The target is a STAS domain-containing protein from Rhodospirillales, and the sequence used here may be a single domain of it. The site is a patch of helices and adjoining loops that mixes charged side chains with small and aliphatic ones.

Target sequence: MKYELSDAGGQRVLVLRDQLTDADRAVMETVIPQLLAGGVKTVCVDLERLDYMDSAGLGMLLTMRDRAGKAGVQIRLSKPRGDVKDLLALACFDTLFTIDP

The binder is an antibody Fv, starting from: VH: EVQLLESGGGLVQPGGSLRLSCAASGFTSNEGRMSWVRQAPGKGLEWVSSIYLDSGRIYYADSVKGRFTISRDNSKNTLYLQMNSLRAEDTAVYYCARSFWVQTTPPRLKVVWGQGTTVTVSS VL: QAVLTQPASLSASPGASASLTCTLRSGFNVDNHVIYWYQQKPGSPPQYLLRYLSDSIKQQGSGVPSRFSGSKDASANAGILLISGLQSEDEADYYCMIPHGGAWVFGGGTKLTVL

In silico complex, binder last:
């Protein structure tokens, strides 16, 4: 997983690139606290450049949502493509997240 | 009714080139993944290349990178595979396939395949 | 080393069940991958059968009989296609596939003979 974290207009954006798999679990654990820091209310996870995700990736997104909820932060997913979009749909993630096309 | 029809196969010498076409009809959206999958005589399926219609992202199998180019003409609903530097091991039936999902609960994947076009690379 | 390994052939009697395995190479964990299954009859293109991630996350292909089902054997690092109540028309080649890194990786296929 490659990522970029930025703030823009009071919204924090996490851009994910390449792939999100079980191998990324340790990196994601360091990213989540940074994502939720500083009193933000909404976080966007931009999936446009994410080419692949496995079921561990689904689990990491669920963990992020759970921790964000405890911190009063809403997580949105943005622009899933290809196999990532198909996996999110198969797992019914549109019932768990707002997914922006 | 959704249909895919491949064309452009034939006999070619090693080092030669061919361009395969896949004409798509009956599709109502520009979503999904279009793919080339090949099958050598008496062998299994091998994925060759895909293009995602919404993002334009393209992927190739390692065995064809640098030699094959996938492209499409959205105005004609046609997928292409330009094959250069052909080798004997590229001899196969080449299938065009399109994957898309239907809005159900949960969403249902549909995959449509063409009938295939035969490429023979031989001296 | 191949990513997905399938036995080359399998035979079973009409009315019996067949269990087709798709074993992932060391370094892959079957629990993390959606396993896709395709059927191919001689002279025809493949047909999508089903995909399986877990008992709660799976999908039957349109028009595919319920006697086809997916599962996994985590101890063998394998996906499984189960065909119950075998019929003569089930005689075909069967391929597993996983999406990985934007690629589609097929197994070598299993020829199922119904005798």

Numbering runs sequentially along each chain and follows no antibody scheme. Binder residues are marked heavy or light, and all others belong to the target. Every structure here is a computed model, and every effect on binding is predicted from those models rather than measured. Each variant is made from the incumbent, the best design so far, and compared with it.

Variant 1 changes light asparagine 32 to arginine and light valine 34 to tryptophan, both in CDR-L1. The starting design cannot be placed reliably on the target, so none of its residues has known contacts. The variant is predicted to bind worse. Its own placement is also uncertain, and the loss cannot be assigned to either of the larger side chains.

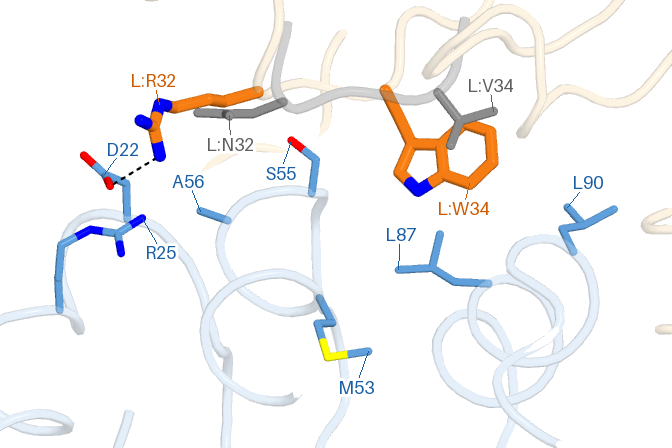
Light asparagine 32 to arginine and light valine 34 to tryptophan, with old side chains in gray, new ones in orange and target residues, including Asp22, Ser55 and Leu90, in blue. These views use one predicted model apiece and draw its polar contacts as dashes; some don't hold up in repeat predictions, and the text doesn't count them.

Variant 2 changes heavy proline 106 to leucine in CDR-H3. This is predicted to weaken binding. Proline restricts the backbone, so its removal may loosen the loop, but there is no dependable pose to check that against.

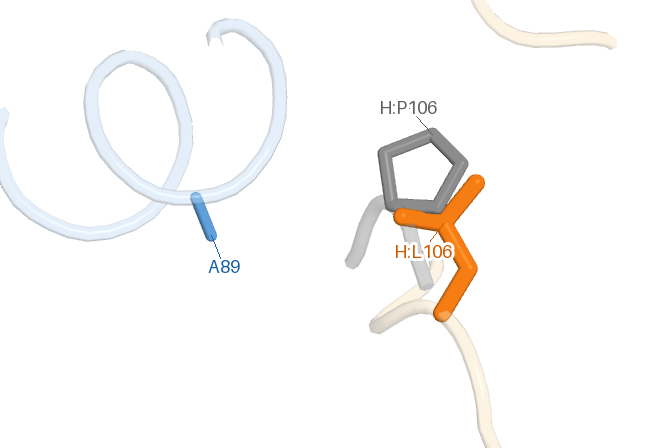
Heavy proline 106 to leucine near target Ala89, with the old binder laid onto the new pose.

Variant 3 changes light arginine 51 to lysine, in the framework. It is expected to be a weaker binder. Its contacts are unresolved, though with the charge preserved, arginine's reach or hydrogen bonding may be what matters.

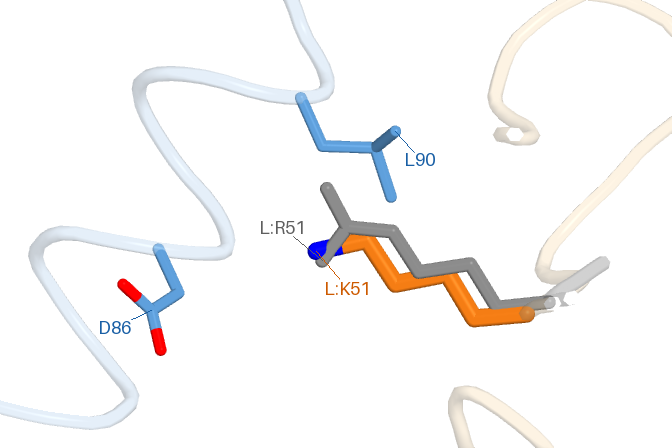
Light arginine 51 to lysine, with target Asp86 and Leu90.

Variant 4 pairs heavy glutamate 31 to aspartate, in CDR-H1, with light histidine 33 to phenylalanine, in CDR-L1. Together they are predicted to weaken binding. One edit shortens an acid and the other removes a ring's hydrogen-bonding groups, but the model is too uncertain to say which is costly.

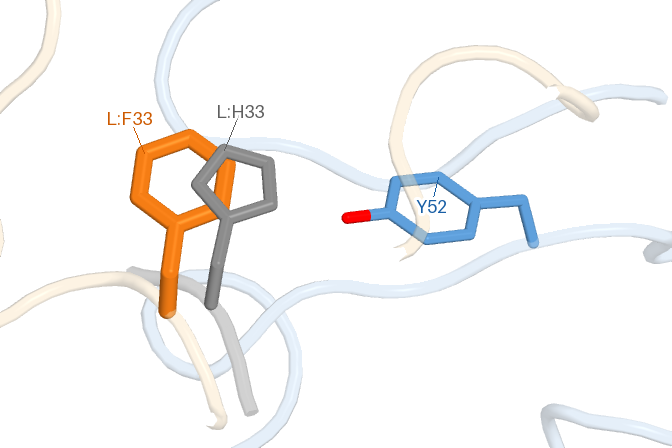
Light histidine 33 to phenylalanine, with target Tyr52.

Variant 5 changes heavy glutamate 31 to threonine and light asparagine 32 to tyrosine, taking a charge from CDR-H1 and adding a ring to CDR-L1. It is predicted to bind worse, with no trustworthy contacts to explain why.

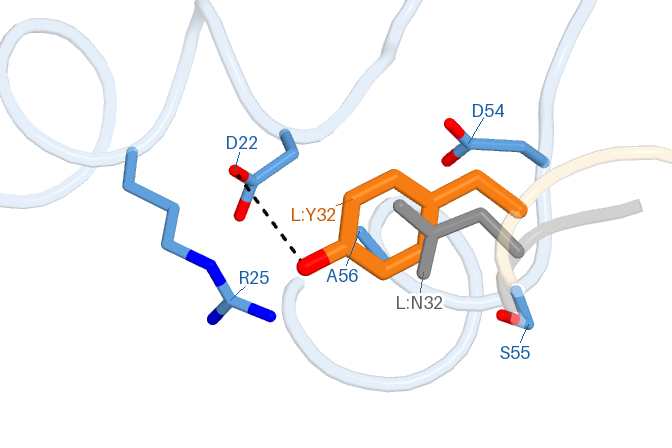
Light asparagine 32 to tyrosine, with target Asp22, Arg25, Asp54, Ser55 and Ala56.

Variant 6 adds positive charge through heavy tyrosine 52 to lysine, in CDR-H2, and light proline 99 to arginine, in CDR-L3. The result is expected to be a weaker binder. Although the site offers several acids, the new charges yield no settled pose.

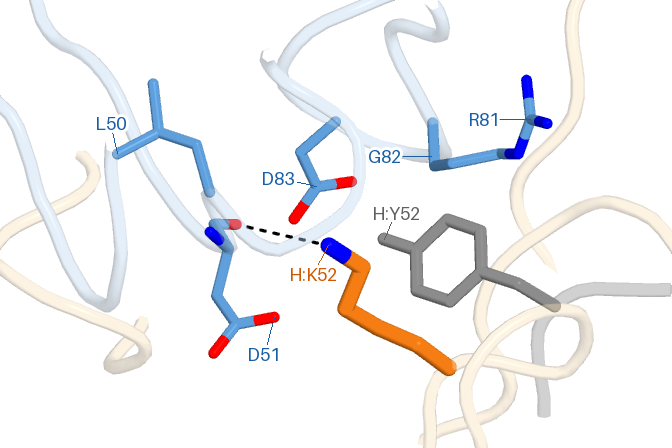
Heavy tyrosine 52 to lysine, with target residues including Asp51, Arg81 and Asp83.

Variant 7 changes light isoleucine 57 to tryptophan in CDR-L2. The edit is predicted to weaken binding. The indole may be too bulky, but without a reliable placement that is a guess.

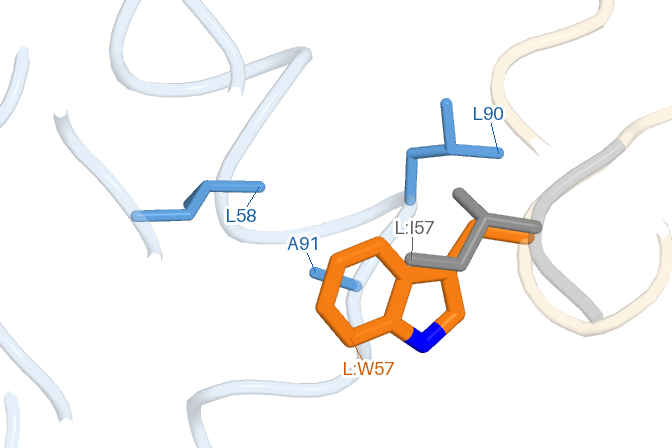
Light isoleucine 57 to tryptophan, with target Leu58, Leu90 and Ala91.

Variant 8 combines heavy aspartate 54 to tyrosine, in CDR-H2, with light glycine 102 to methionine, in CDR-L3. It is predicted to bind worse. Both edits add bulk, and the poorly defined complex does not separate their effects.

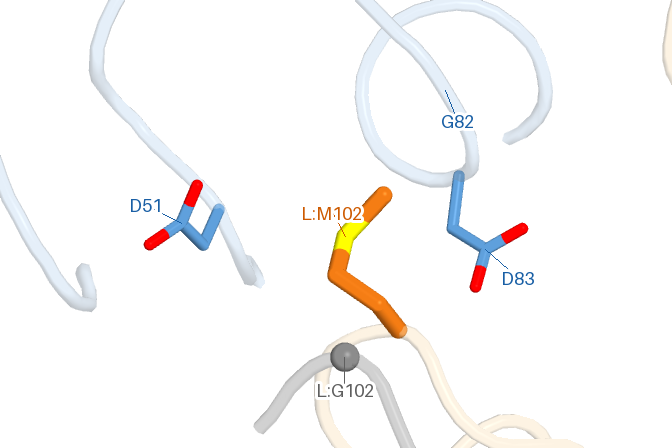
Light glycine 102 to methionine, with target Asp51, Gly82 and Asp83.

Variant 9 changes heavy tyrosine 59 to tryptophan in CDR-H2. Predicted binding is about the same, and the edit is not kept. Either aromatic may be tolerated, though the pose remains in doubt.

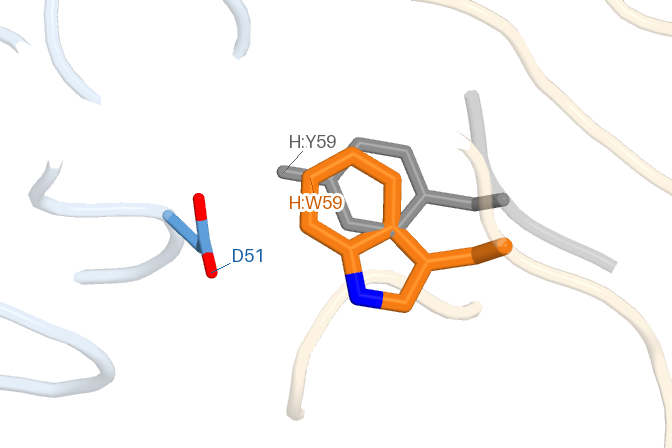
Heavy tyrosine 59 to tryptophan, with target Asp51.

Variant 10 changes light proline 99 to arginine on its own. It is expected to bind about as well as the incumbent, which remains the starting design. No contacts can be assigned, but the result suggests that the loss in variant 6 comes from heavy Lys52, alone or in combination with the arginine.

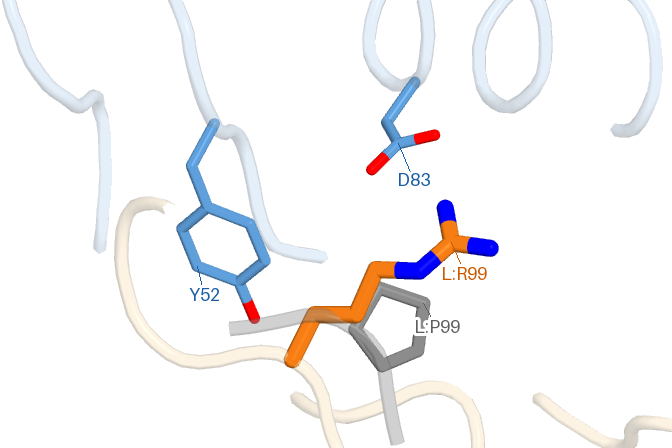
Light proline 99 to arginine, with target Tyr52 and Asp83.

Variant 11 changes heavy tryptophan 101 to leucine in CDR-H3. It is predicted to bind far better and becomes the incumbent. The Fv now takes a well-defined pose, with heavy Leu101 against Lys85 and Ala89 on a target helix. Leucine suits the alanine methyl and the aliphatic stem of the lysine. A plausible reading is that tryptophan is too large to let the loop settle on this surface.

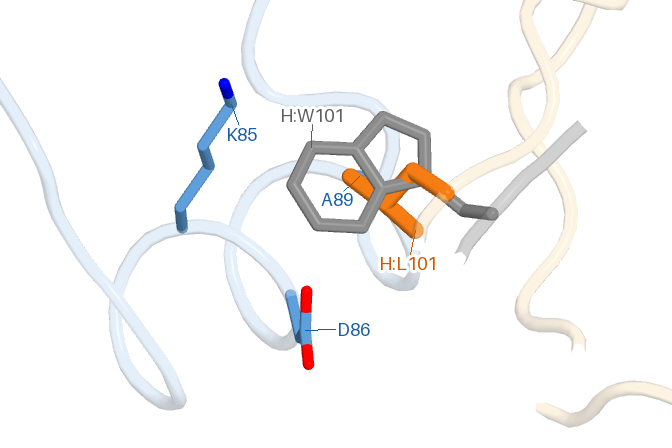
Heavy tryptophan 101 to leucine, with target Lys85, Asp86 and Ala89.

Variant 12 changes heavy aspartate 54 to tyrosine. In the incumbent, the aspartate lies against target Arg81 and hydrogen bonds to the backbone of Gly82. The variant is expected to be a far weaker binder, and it no longer has a reliable pose. A small acid probably suits this spot beside an arginine, where tyrosine brings bulk and no complementary charge.

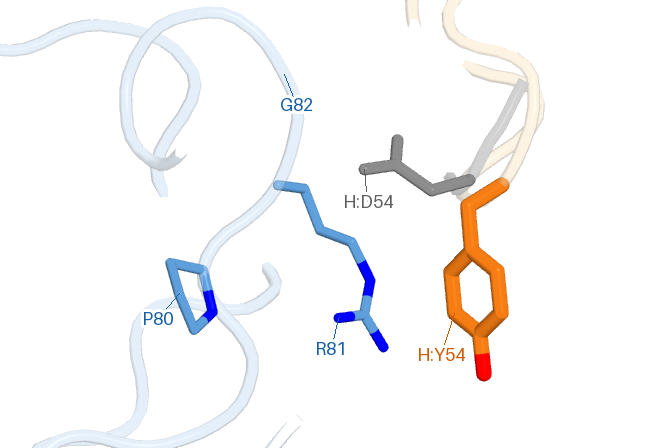
Heavy aspartate 54 to tyrosine near target Pro80, Arg81 and Gly82, with the variant laid onto the earlier design's pose.

Variant 13 changes heavy tyrosine 52 to aspartate and light asparagine 32 to leucine. The tyrosine rests on target Gly82 and Asp83 and hydrogen bonds to the latter. The asparagine contacts target Asp54 and shares a backbone-to-backbone hydrogen bond with Ser55. The pair is predicted to strengthen binding greatly, and both edits pass into the incumbent.

Heavy Asp52 only grazes Arg81 and Gly82, while light Leu32 keeps the asparagine's contacts and also reaches Asp22. Elsewhere, light Arg51 gains a hydrogen bond to the backbone of Asp86, and Asp83 now meets light Pro99 and hydrogen bonds with light Trp104. Heavy Asp54 loses its bond to Gly82, and heavy Arg57 leaves Arg49. Removing the tyrosine may free Asp83 for the light chain, or the leucine may seat CDR-L1 better, but neither edit is tested alone.

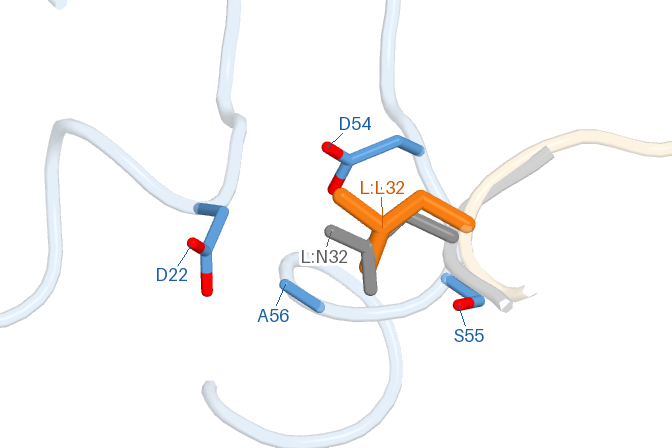
Light asparagine 32 to leucine, with target Asp22, Asp54, Ser55 and Ala56.

Variant 14 changes heavy aspartate 52 to leucine and, in CDR-L3, light histidine 100 to tyrosine. Both old residues make only marginal contact, the aspartate with target Arg81 and Gly82 and the histidine with target Tyr52. This variant is predicted to bind better and takes over as the incumbent. Heavy Leu52 now sits against Arg81 and Gly82, and light Tyr100 against target Tyr52. Each seems to fill a loosely occupied space, so the gain could come from either or both.

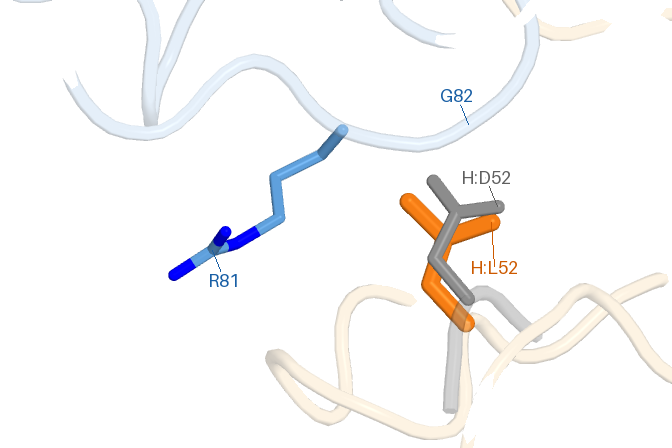
Heavy aspartate 52 to leucine, with target Arg81 and Gly82.

Variant 15 changes heavy aspartate 54 to tyrosine and light arginine 51 to valine. The aspartate now lies against target Arg81 in a salt bridge, while the light-chain arginine touches Leu90 and hydrogen bonds to the backbone of Asp86. The edits are predicted to weaken binding. Heavy Tyr54 still contacts Arg81 and light Val51 still contacts Leu90, but both polar links are gone. Leu90 also trades its contact with light Val34 for one with light Gln59. The lost polar links are the likely cost, in keeping with variants 3 and 12, though their shares are unknown.

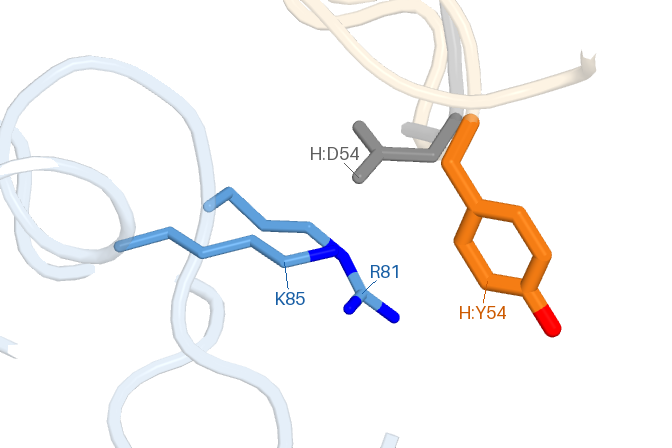
Heavy aspartate 54 to tyrosine, with target Arg81 and Lys85.

Variant 16 changes light leucine 53 to asparagine in CDR-L2, where the leucine leans on target Ser55. It is predicted to bind far worse, and its placement becomes uncertain. Asparagine is similar in size but polar, which suggests that this position depends on nonpolar contact.

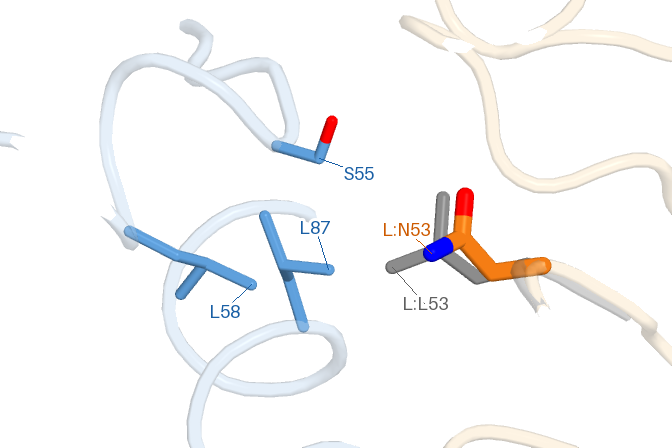
Light leucine 53 to asparagine near target Ser55, Leu58 and Leu87, with the variant laid onto the earlier design's pose.

Variant 17 changes light leucine 53 to tryptophan and light glycine 102 to leucine. The old leucine contacts target Ser55, and the glycine just brushes target Asp51, Tyr52 and Asp83. A far weaker binder is expected. The Fv adopts a different pose, with light Trp53 on Gly59, Leu62 and Thr63, and light Leu102 on Asp86, Leu87 and Leu90. The incumbent's arrangement probably lacks room for one or both larger side chains, and the new contacts do not appear to compensate.

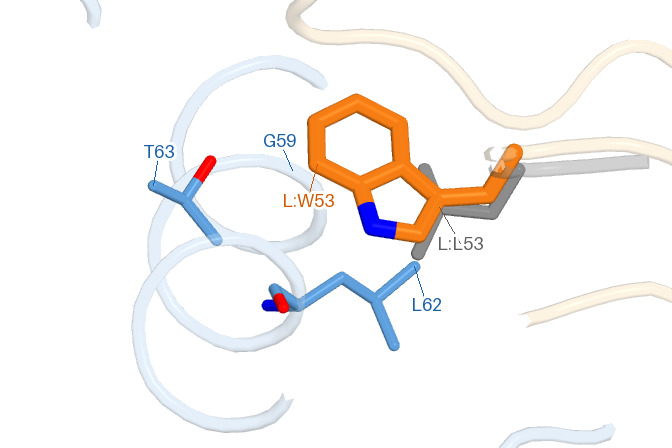
Light leucine 53 to tryptophan near target Gly59, Leu62 and Thr63, with the old binder laid onto the new pose.

Variant 18 changes light proline 99 to valine, where the proline lies against target Asp83. It is predicted to bind worse. Valine keeps that contact, but light Trp104 loses its hydrogen bond to Asp83, so proline may hold CDR-L3 in a shape that presents the tryptophan. The neutral result for arginine in variant 10 may reflect a background with no established bond to lose.

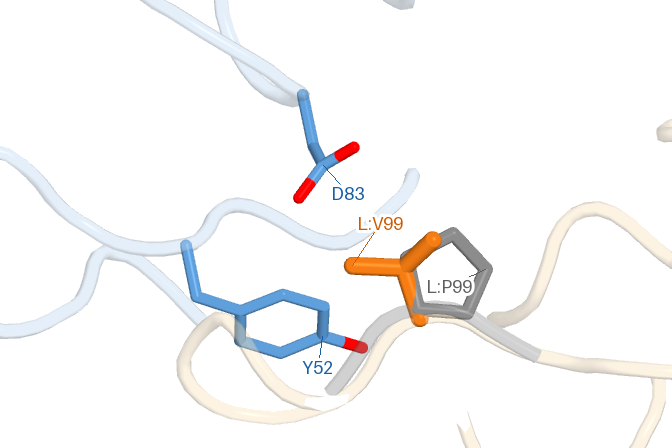
Light proline 99 to valine, with target Tyr52 and Asp83.

The best design overall is variant 14, which has a confidently modelled interface and is predicted to bind far better than the start. It carries heavy tryptophan 101 to leucine, heavy tyrosine 52 to leucine (by way of aspartate), light asparagine 32 to leucine and light histidine 100 to tyrosine.

Its sequence: VH: EVQLLESGGGLVQPGGSLRLSCAASGFTSNEGRMSWVRQAPGKGLEWVSSILLDSGRIYYADSVKGRFTISRDNSKNTLYLQMNSLRAEDTAVYYCARSFLVQTTPPRLKVVWGQGTTVTVSS VL: QAVLTQPASLSASPGASASLTCTLRSGFNVDLHVIYWYQQKPGSPPQYLLRYLSDSIKQQGSGVPSRFSGSKDASANAGILLISGLQSEDEADYYCMIPYGGAWVFGGGTKLTVL

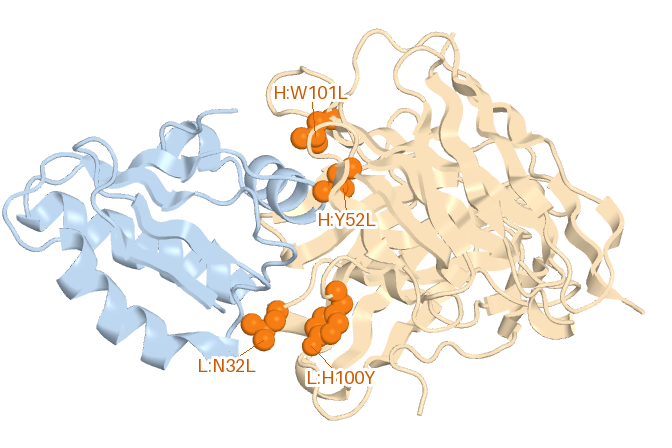
The whole final complex, with the target in pale blue, the binder in pale orange and the side chains that differ from the start as orange spheres.

Against this target, the predictions favor medium-sized aliphatic side chains on the helical part of the site. The clearest cases are heavy Leu101 on Lys85 and Ala89, and light Leu53 on Ser55, each supported by a single edit. Light Val34, light Ile57 and heavy Pro107 extend that nonpolar cover from Ala89 to Ala91. The predictions also favor light Leu32 by Asp22 and Asp54, heavy Leu52 on Arg81 and Gly82, and light Tyr100 on target Tyr52, although these rest on paired edits.

Around that packing, the models favor matched polar partners: a short acid at heavy 54 for Arg81, and arginine at light 51 for the Asp86 backbone. Target Asp83 takes a salt bridge from heavy Arg33 and a hydrogen bond from light Trp104, apparently supported by light Pro99. Target Asp51 pairs with heavy Arg57 and heavy Tyr59. The roles of those heavy-chain arginines come from the modelled contacts only, as neither is edited.

The predictions argue against tryptophan at heavy 101 or light 57, tyrosine at heavy 54, a polar residue such as asparagine at light 53, and added bulk at light 53 and 102 together. They also disfavor shortening light Arg51, or exchanging the loop prolines at heavy 106 and light 99 for branched aliphatic residues.